Biochemist: This site mixes greasy side chains on strands with loops offering acidic groups and backbone hydrogen bonds. How can a helical binder cover the first without stranding the second? The target is an aldehyde-activating protein from Emcibacteraceae, possibly one domain of it, and the binder is an 80-residue minibinder.

Target sequence: MTNFTGSCMCGKASYHADTEALFTAHCHCQNCRKSSTTGHGSLILLPADALTVTGDLSRYSWTADSGHKITKHFCGTCGCLVYQENDALPEGRGIAVNLLDDPEVFAAQMVVYSSRALSWDQPATGIPAFPEMPPIPGA

Starting binder: DEEERRRRRRKRLINLAKKMMERFMEKMRERRGDGDGSDDEEKAVRLMERLYKRMMRLAERGDDEVLTMALFSMYFMMQA

The predicted pose of the binder on its target:
């Protein structure tokens, strides 16, 4: 069980959850780079039923290559990304890690799409990194 | 207690992976219902079927780390 609390730059949007994360990762794919507005996205995926979000959020959706809709939710006032949804797994919420009140609760389990990293934002070291998506062990 | 929490987590992960696979296959049927899919779509379907079969085998063995890895793979396959 881990406590996840965070707020946007202006303080009008916040989240909290007390749960075990489903998984954590860094992702260097282009959609994650654009959504996070830097060279990678960082994700804590939480059970949707464990996450409470407060504030007026704006949203934007796009279609991934698989055909699934991804929606980012961000503060309508200051623009901070708060969480993401993927309609392939509506039971999950990907919270924005840099809004965490205690950022050190985040520990990525892996890096995905590391081959798509830009030269100025190299993949994290010391954890498993996969050029594309991680393989299934024993597959 | 710890063992019970691990069992509950495993059941949650299995259920989430099963639902994700079902939704992926429905999406692929929608895209293929009007003709042949692309080579990339066919490769994605085959990969997802392998991931799903692996998830079902992992569920039978109860290995939480490997099950988490499989869920990662399915999720990020659909994020890009």
């Amino acid at each position: 069980m881990t406590n996840f609390t965070g707020s946007c730059m202006c303080g009008k949007a916040s989240y909290h959850a007390d749960t075990e994360a489903l998984f954590t990762a860094h992702c260097h794919c282009q959609n994650c780079r654009k959504s996070s507005t830097t060279g990678h996205g960082s994700l804590i995926l939480l059970p949707a039923d464990a996450l409470t979000v407060t504030g007026d959020l704006s949203r934007y959706s796009w279609t991934a290559d698989s055909g699934h809709k991804i929606t980012k939710h961000f503060c309508g006032t200051c623009g901070c990304l708060v969480y993401q949804e993927n309609d392939a797994l509506p039971e999950g919420r990907g919270i924005a890690v840099n809004l965490l009140d205690d950022p050190e609760v985040f520990a990525a389990q892996m890096v995905v799409y590391s081959s798509r990293a830009l030269s100025w934002d190299q993949p994290a070291t010391g954890i498993p990194a996969f050029p594309e998506m991680p393989p299934i062990p024993g597959a | 207690d710890e063992e019970e929490r691990r069992r509950r987590r495993r059941k949650r992960l299995i259920n989430l992976a099963k639902k994700m696979m079902e939704r992926f296959m429905e999406k692929m049927r929608e895209r293929r219902g009007d003709g042949d899919g692309s080579d990339d779509e066919e490769k994605a379907v085959r990969l997802m079927e392998r991931l799903y079969k692996r998830m079902m085998r992992l569920a039978e063995r109860g290995d939480d780390e490997v099950l988490t890895m499989a869920l990662f793979s399915m999720y990020f396959m659909m994020q890009a």

Structural biologist: Bear in mind that every structure and outcome here is computed, not measured. Each round makes substitutions in the best binder design so far and is judged against it.

Biochemist: Any binding penalty from L51M, in helix 2?

Structural biologist: None is predicted, and no bonus either. Methionine rests against target I136 just as leucine does, a like-for-like hydrophobic exchange. Elsewhere, binder M78 loses contact with target S66. The starting design stays.

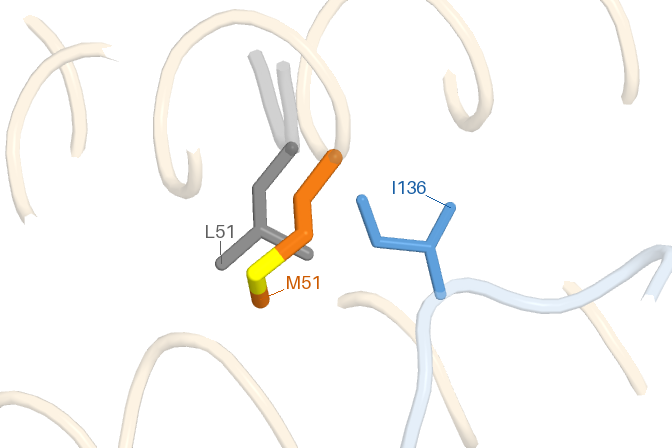
L51M beside target I136, with the old side chain in gray, the new one in orange and the target's residue in blue. Each close-up shows one of several predicted models, with close polar atoms joined by dashes; some don't hold up in repeat predictions, and the text doesn't count them.

Biochemist: What is the net effect of Y75H, in helix 3?

Structural biologist: A predicted net loss in binding, so tyrosine stays. Its ring lies against target F23, L43, L45, N86 and L89. The variant cannot be placed reliably, but I infer that the smaller, more polar histidine suits this mostly hydrophobic patch poorly.

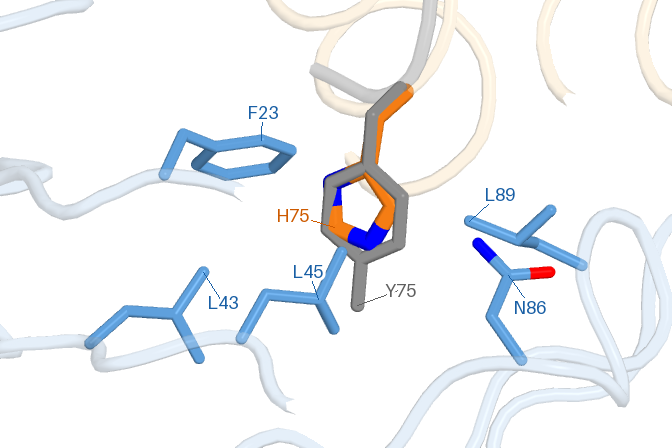
Y75H with target F23, L43, L45, N86 and L89.

Biochemist: Would R12K, in helix 1, be expected to raise or lower binding?

Structural biologist: Neither, most likely. Arginine leans on target P47, while lysine keeps the charge but only grazes target L22 and P47. Binder F72 picks up target T24. The substitution is not kept.

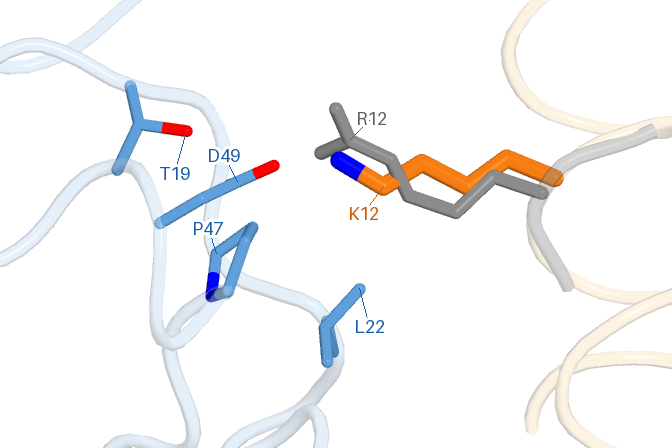
R12K near target T19, L22, P47 and D49.

Biochemist: How does L13I, next along that helix, fare?

Structural biologist: About equally in the prediction, so leucine remains. It only brushes target L22, and isoleucine makes no consistent contact, so there is probably little at stake. Binder M69 loses its contact with target P134, and binder F76 its backbone hydrogen bond to target Y113, without evident cost.

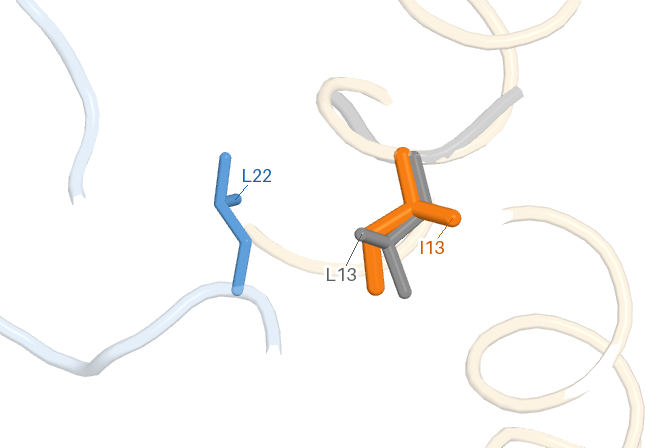
L13I near target L22.

Biochemist: Any penalty from pairing M20G in helix 1 with L51Y in helix 2?

Structural biologist: Yes, a predicted penalty, and both are dropped. Binder M20 ordinarily touches target A88 and L89, and binder L51 touches target I136, but the variant has no dependable bound structure. Glycine removes a side chain and tends to loosen helices, a plausible cause that this round cannot isolate.

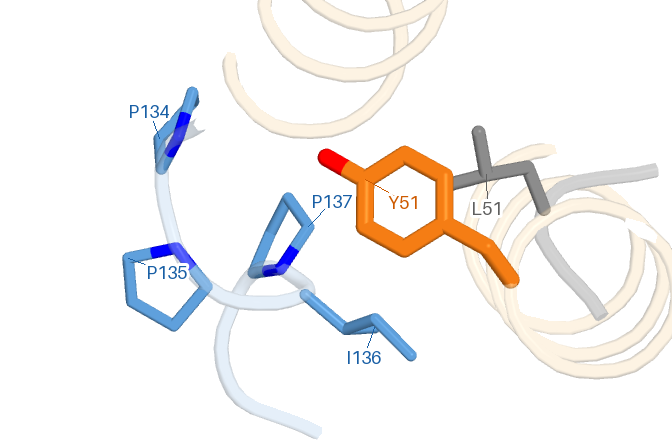
L51Y alongside target P134, P135, I136 and P137.

Biochemist: What is the net effect when L51Y comes with M78R, in helix 3?

Structural biologist: No net effect is predicted, and neither is kept. Tyrosine retains the contact with target I136. Binder M78 sits against target S66, H68 and A88; arginine keeps only S66 of these, while its backbone hydrogen-bonds to the backbones of target D65 and S66. Binder A80 loses its own bond to target D65. Since L51Y is tolerated here, M20G looks the likelier cause of the previous loss.

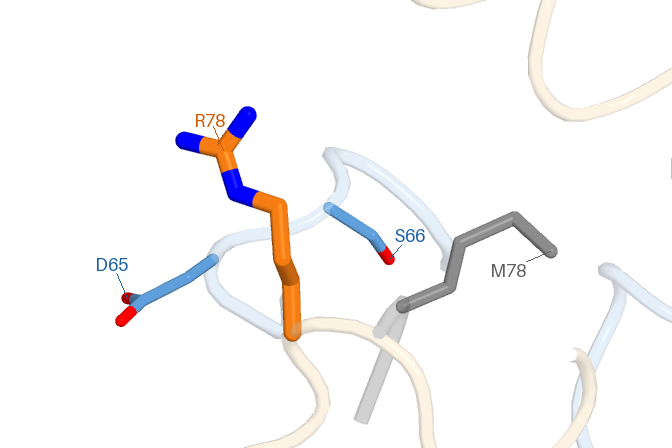
M78R with target D65 and S66, the old binder superimposed on the new pose.

Biochemist: Would R23P in helix 1, with F72H in helix 3, raise or lower binding?

Structural biologist: Lower it greatly, by prediction, so both are discarded. Binder R23 contacts target A88 and P90, hydrogen-bonds to the A88 backbone and forms a salt bridge with target E91. Binder F72 covers target F23 and M110. No trustworthy complex emerges for the variant. Proline may disrupt the helix while removing the charge, and histidine may be too polar; their shares cannot be separated.

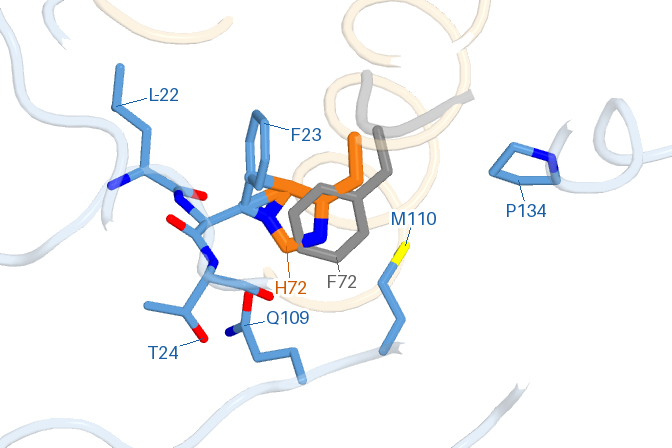
F72H among target L22, F23, T24, Q109, M110 and P134.

Biochemist: How does M77A, in helix 3, fare against the target?

Structural biologist: About equally, as modelled. Even alanine reaches target M133, so methionine's length seems dispensable. Binder R54 gains a hydrogen bond to the backbone of target G138, while binder M78 leaves target S66. The starting design still stands.

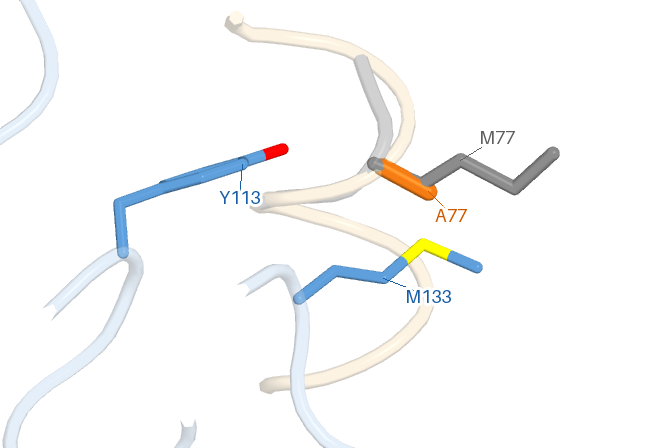
M77A with target Y113 and M133.

Biochemist: Any binding penalty from L51D?

Structural biologist: No predicted penalty, but no bonus, so it is not adopted. Aspartate gives up leucine's contact with target I136 and finds no lasting partner. Binder M55 now meets that isoleucine, which may compensate.

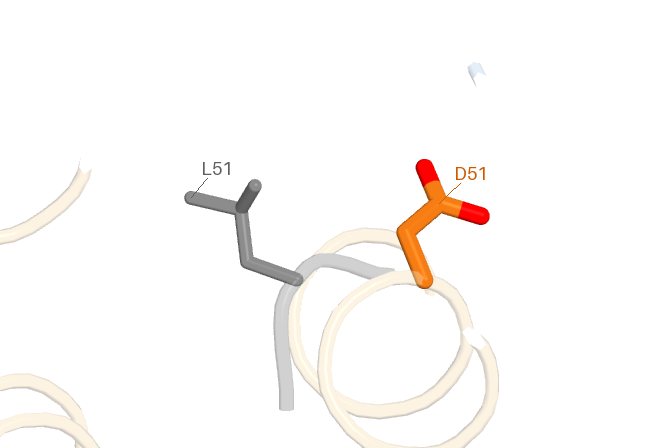
L51D with the old binder superimposed on the new pose and no target residue close enough to draw.

Biochemist: What is the net effect of F72I, in helix 3?

Structural biologist: A predicted net gain in binding, making this the best design so far. Isoleucine keeps phenylalanine's partners, target F23 and M110. Binder Q79 gains contact with target I70, although hydrogen bonds from binder S73 to target P134 and binder F76 to target Y113 disappear. Perhaps the smaller hydrophobic side chain lets the helix settle more comfortably.

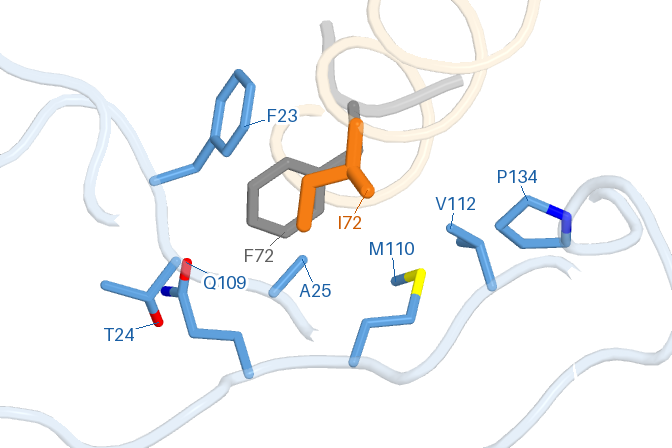
F72I among target F23, T24, A25, Q109, M110, V112 and P134.

Biochemist: From there, would I72Y with neighbouring S73N raise or lower binding?

Structural biologist: They are expected to lower it sharply, and neither is kept. Tyrosine retains target F23 and M110, adds P134, and hydrogen-bonds to target Q109 and the T24 backbone. Where serine simply touches target P134, asparagine bonds to its backbone and reaches target I136. These extra contacts do not explain the loss. Crowding, or the cost of stripping water from polar groups, is possible at either position.

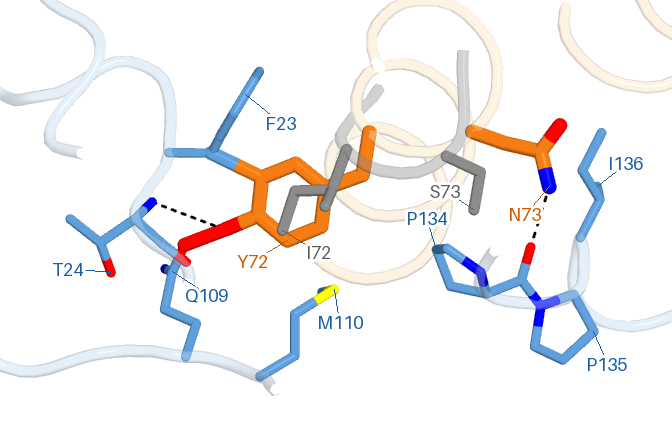
I72Y and S73N with target F23, T24, Q109, M110, P134 and I136.

Biochemist: How does R9K, early in helix 1, compare?

Structural biologist: It is predicted to fare about equally, so arginine stays. Lysine preserves the packing and salt bridge with target E20 but loses the hydrogen bonds to the backbones of target A21 and L22. Those bonds appear dispensable, at least while the charge pair remains.

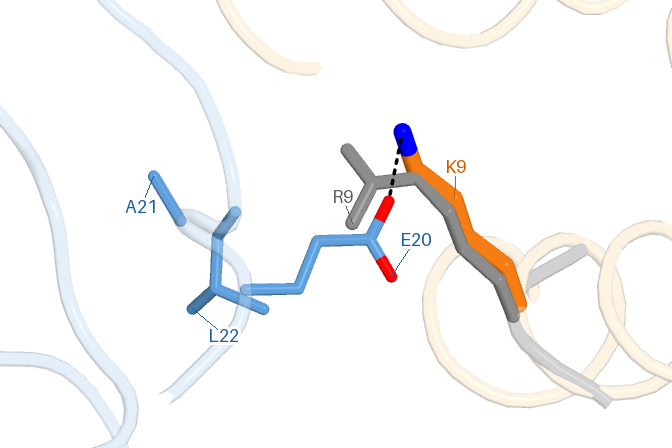
R9K beside target E20, A21 and L22.

Biochemist: Any penalty from L16P in helix 1 together with Y75L in helix 3?

Structural biologist: Yes, a large predicted one, and neither goes forward. Binder L16 normally meets target L22, L89 and E91, while binder Y75 covers the adjoining patch, sharing target L89. The variant's placement is too uncertain to read. Proline could distort helix 1, and leucine offers less surface than tyrosine, so both may contribute.

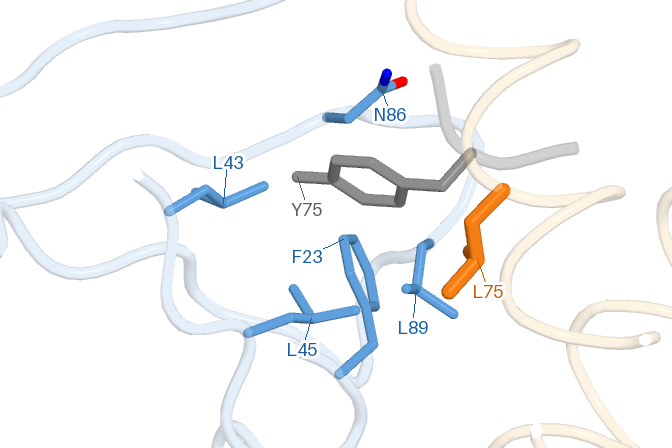
Y75L with target F23, L43, L45, N86 and L89.

Biochemist: What is the net effect of L16A with F24Y, both in helix 1?

Structural biologist: A large net loss in computed binding, so the pair is rejected. Alanine keeps target L89 but loses L22 and E91. Binder F24 only skims target H68, and tyrosine there has no stable contact. I suspect the lost leucine packing, though neither substitution is tested alone.

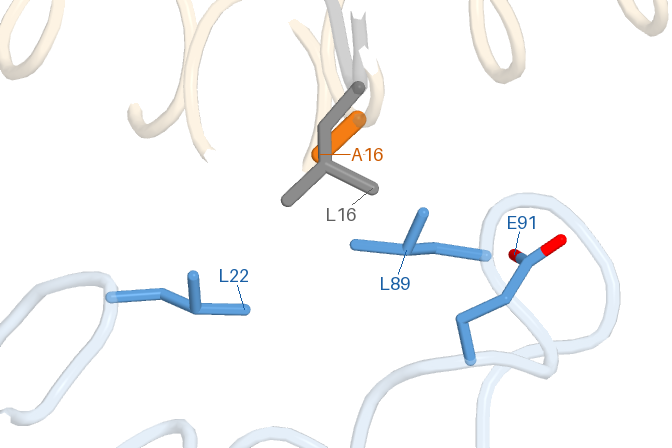
L16A with target L22, L89 and E91.

Biochemist: Would M77Y, in helix 3, be expected to raise or lower binding?

Structural biologist: Raise it, most likely, and it joins F72I in the best design so far. Both side chains lie against target M133, so the contacts alone do not explain the gain. Aromatic rings often pair well with methionine sulfur, which could be why tyrosine helps where alanine makes no difference.

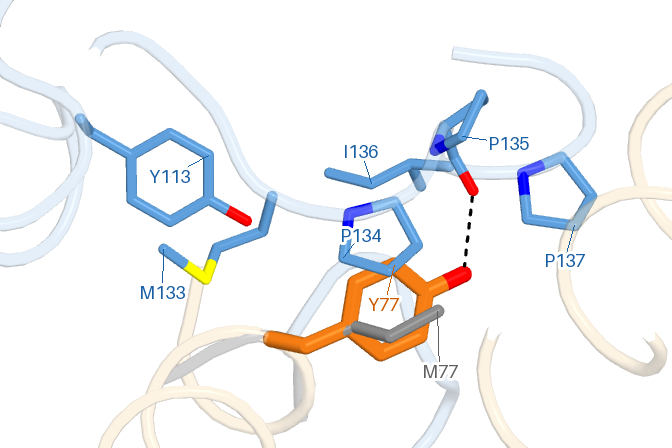
M77Y near target Y113, M133, P134, P135, I136 and P137.

Biochemist: How does Y75L fare by itself?

Structural biologist: Worse, according to the prediction, so tyrosine is retained. Leucine still touches target F23, L45, N86 and L89 but no longer reaches L43. Together with the histidine result, this suggests that the patch needs tyrosine's reach and broad surface; being merely greasy or merely aromatic seems insufficient.

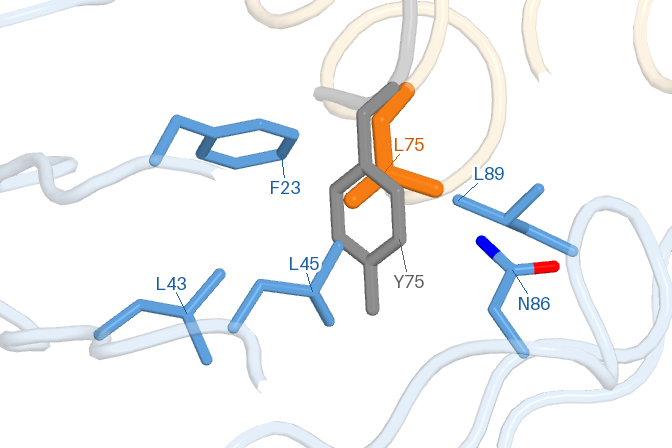
Y75L among target F23, L43, L45, N86 and L89.

Biochemist: Any penalty from S73A in helix 3 with A80Q at the binder's C-terminal tip?

Structural biologist: None; the prediction is a bonus, and both are carried forward. Serine by now only skirts target M110 and M133, whereas alanine nestles against target P134. Glutamine keeps its predecessor's contacts with target C29 and Y113 and the backbone bond to target D65, and adds a hydrogen bond to target R116. Binder R12, M48 and R50 also gain packing on target L22, M133 and I136, respectively. A nonpolar match for proline and a longer polar tip both make sense, but neither earns the credit alone.

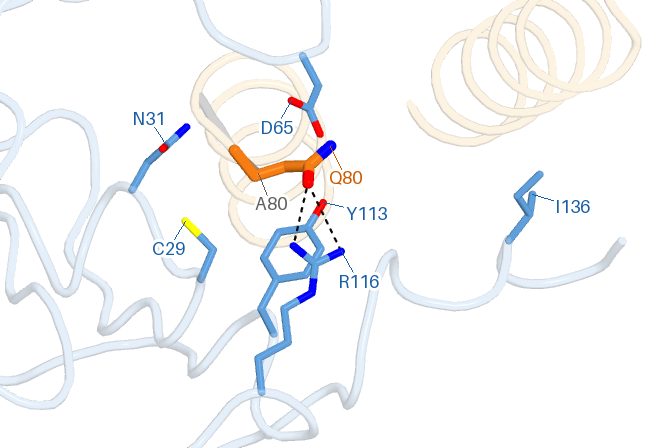
A80Q with target C29, N31, D65, Y113, R116 and I136.

Biochemist: What is the net effect of L16V with M20L, in helix 1?

Structural biologist: A net loss in predicted binding, so neither is kept. Valine holds target L22 and L89 but loses E91, while the new leucine adds target A88 to methionine's L89 contact. Binder R50 and Q79 lose target I136 and C32, respectively. Valine is shorter than leucine and less suited to helices, which might explain it, but M20L could also contribute.

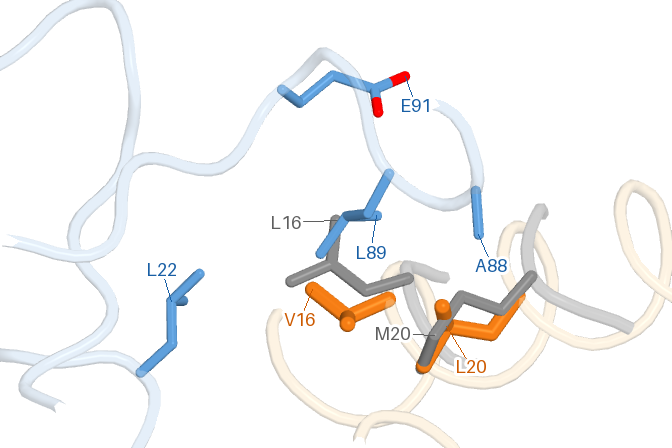
L16V and M20L with target L22, A88, L89 and E91.

Biochemist: Which design comes out best overall?

Structural biologist: The one carrying F72I, S73A, M77Y and A80Q. It is predicted to bind far better than the start, and its interface is modelled with confidence.

Final binder: DEEERRRRRRKRLINLAKKMMERFMEKMRERRGDGDGSDDEEKAVRLMERLYKRMMRLAERGDDEVLTMALIAMYFYMQQ

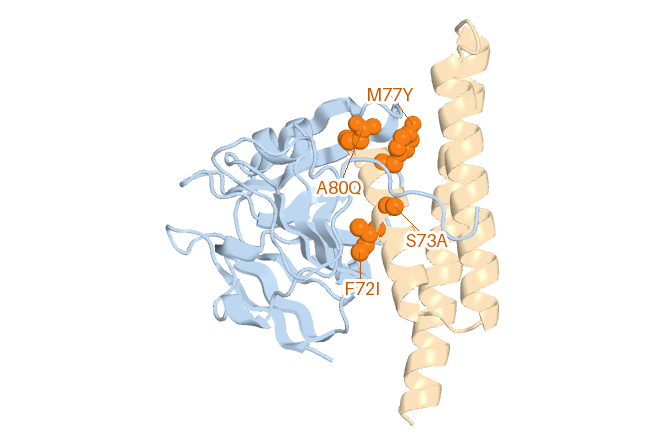
The whole final complex, with the target in pale blue, the binder in pale orange and side chains that differ from the start as orange spheres.

Biochemist: So what does this target want from a binder?

Structural biologist: The predictions favor a hydrophobic face on helix 3 with carefully sized side chains. That means tyrosine at binder position 75 for the patch around target F23, L43 and L45, isoleucine at 72 against target F23 and M110, and tyrosine at 77 against target M133. Alanine at 73 and glutamine at 80 are favored as a pair. Binder F76 also packs broadly, though it is never varied.

On helix 1, they favor keeping binder L16 and M20 near target L89, and R23 opposite target E91, although that evidence comes entirely from paired substitutions. Either arginine or lysine serves at binder position 9, facing target E20. Binder positions 12, 13 and 51 tolerate the single substitutions tried.

They argue against smaller side chains at binder position 75 and, less directly, against shortening 16, putting proline or glycine in helix 1, or placing polar rings at 72. Added hydrogen bonds do not guarantee a predicted gain; the fit of each side chain to its patch appears to matter more.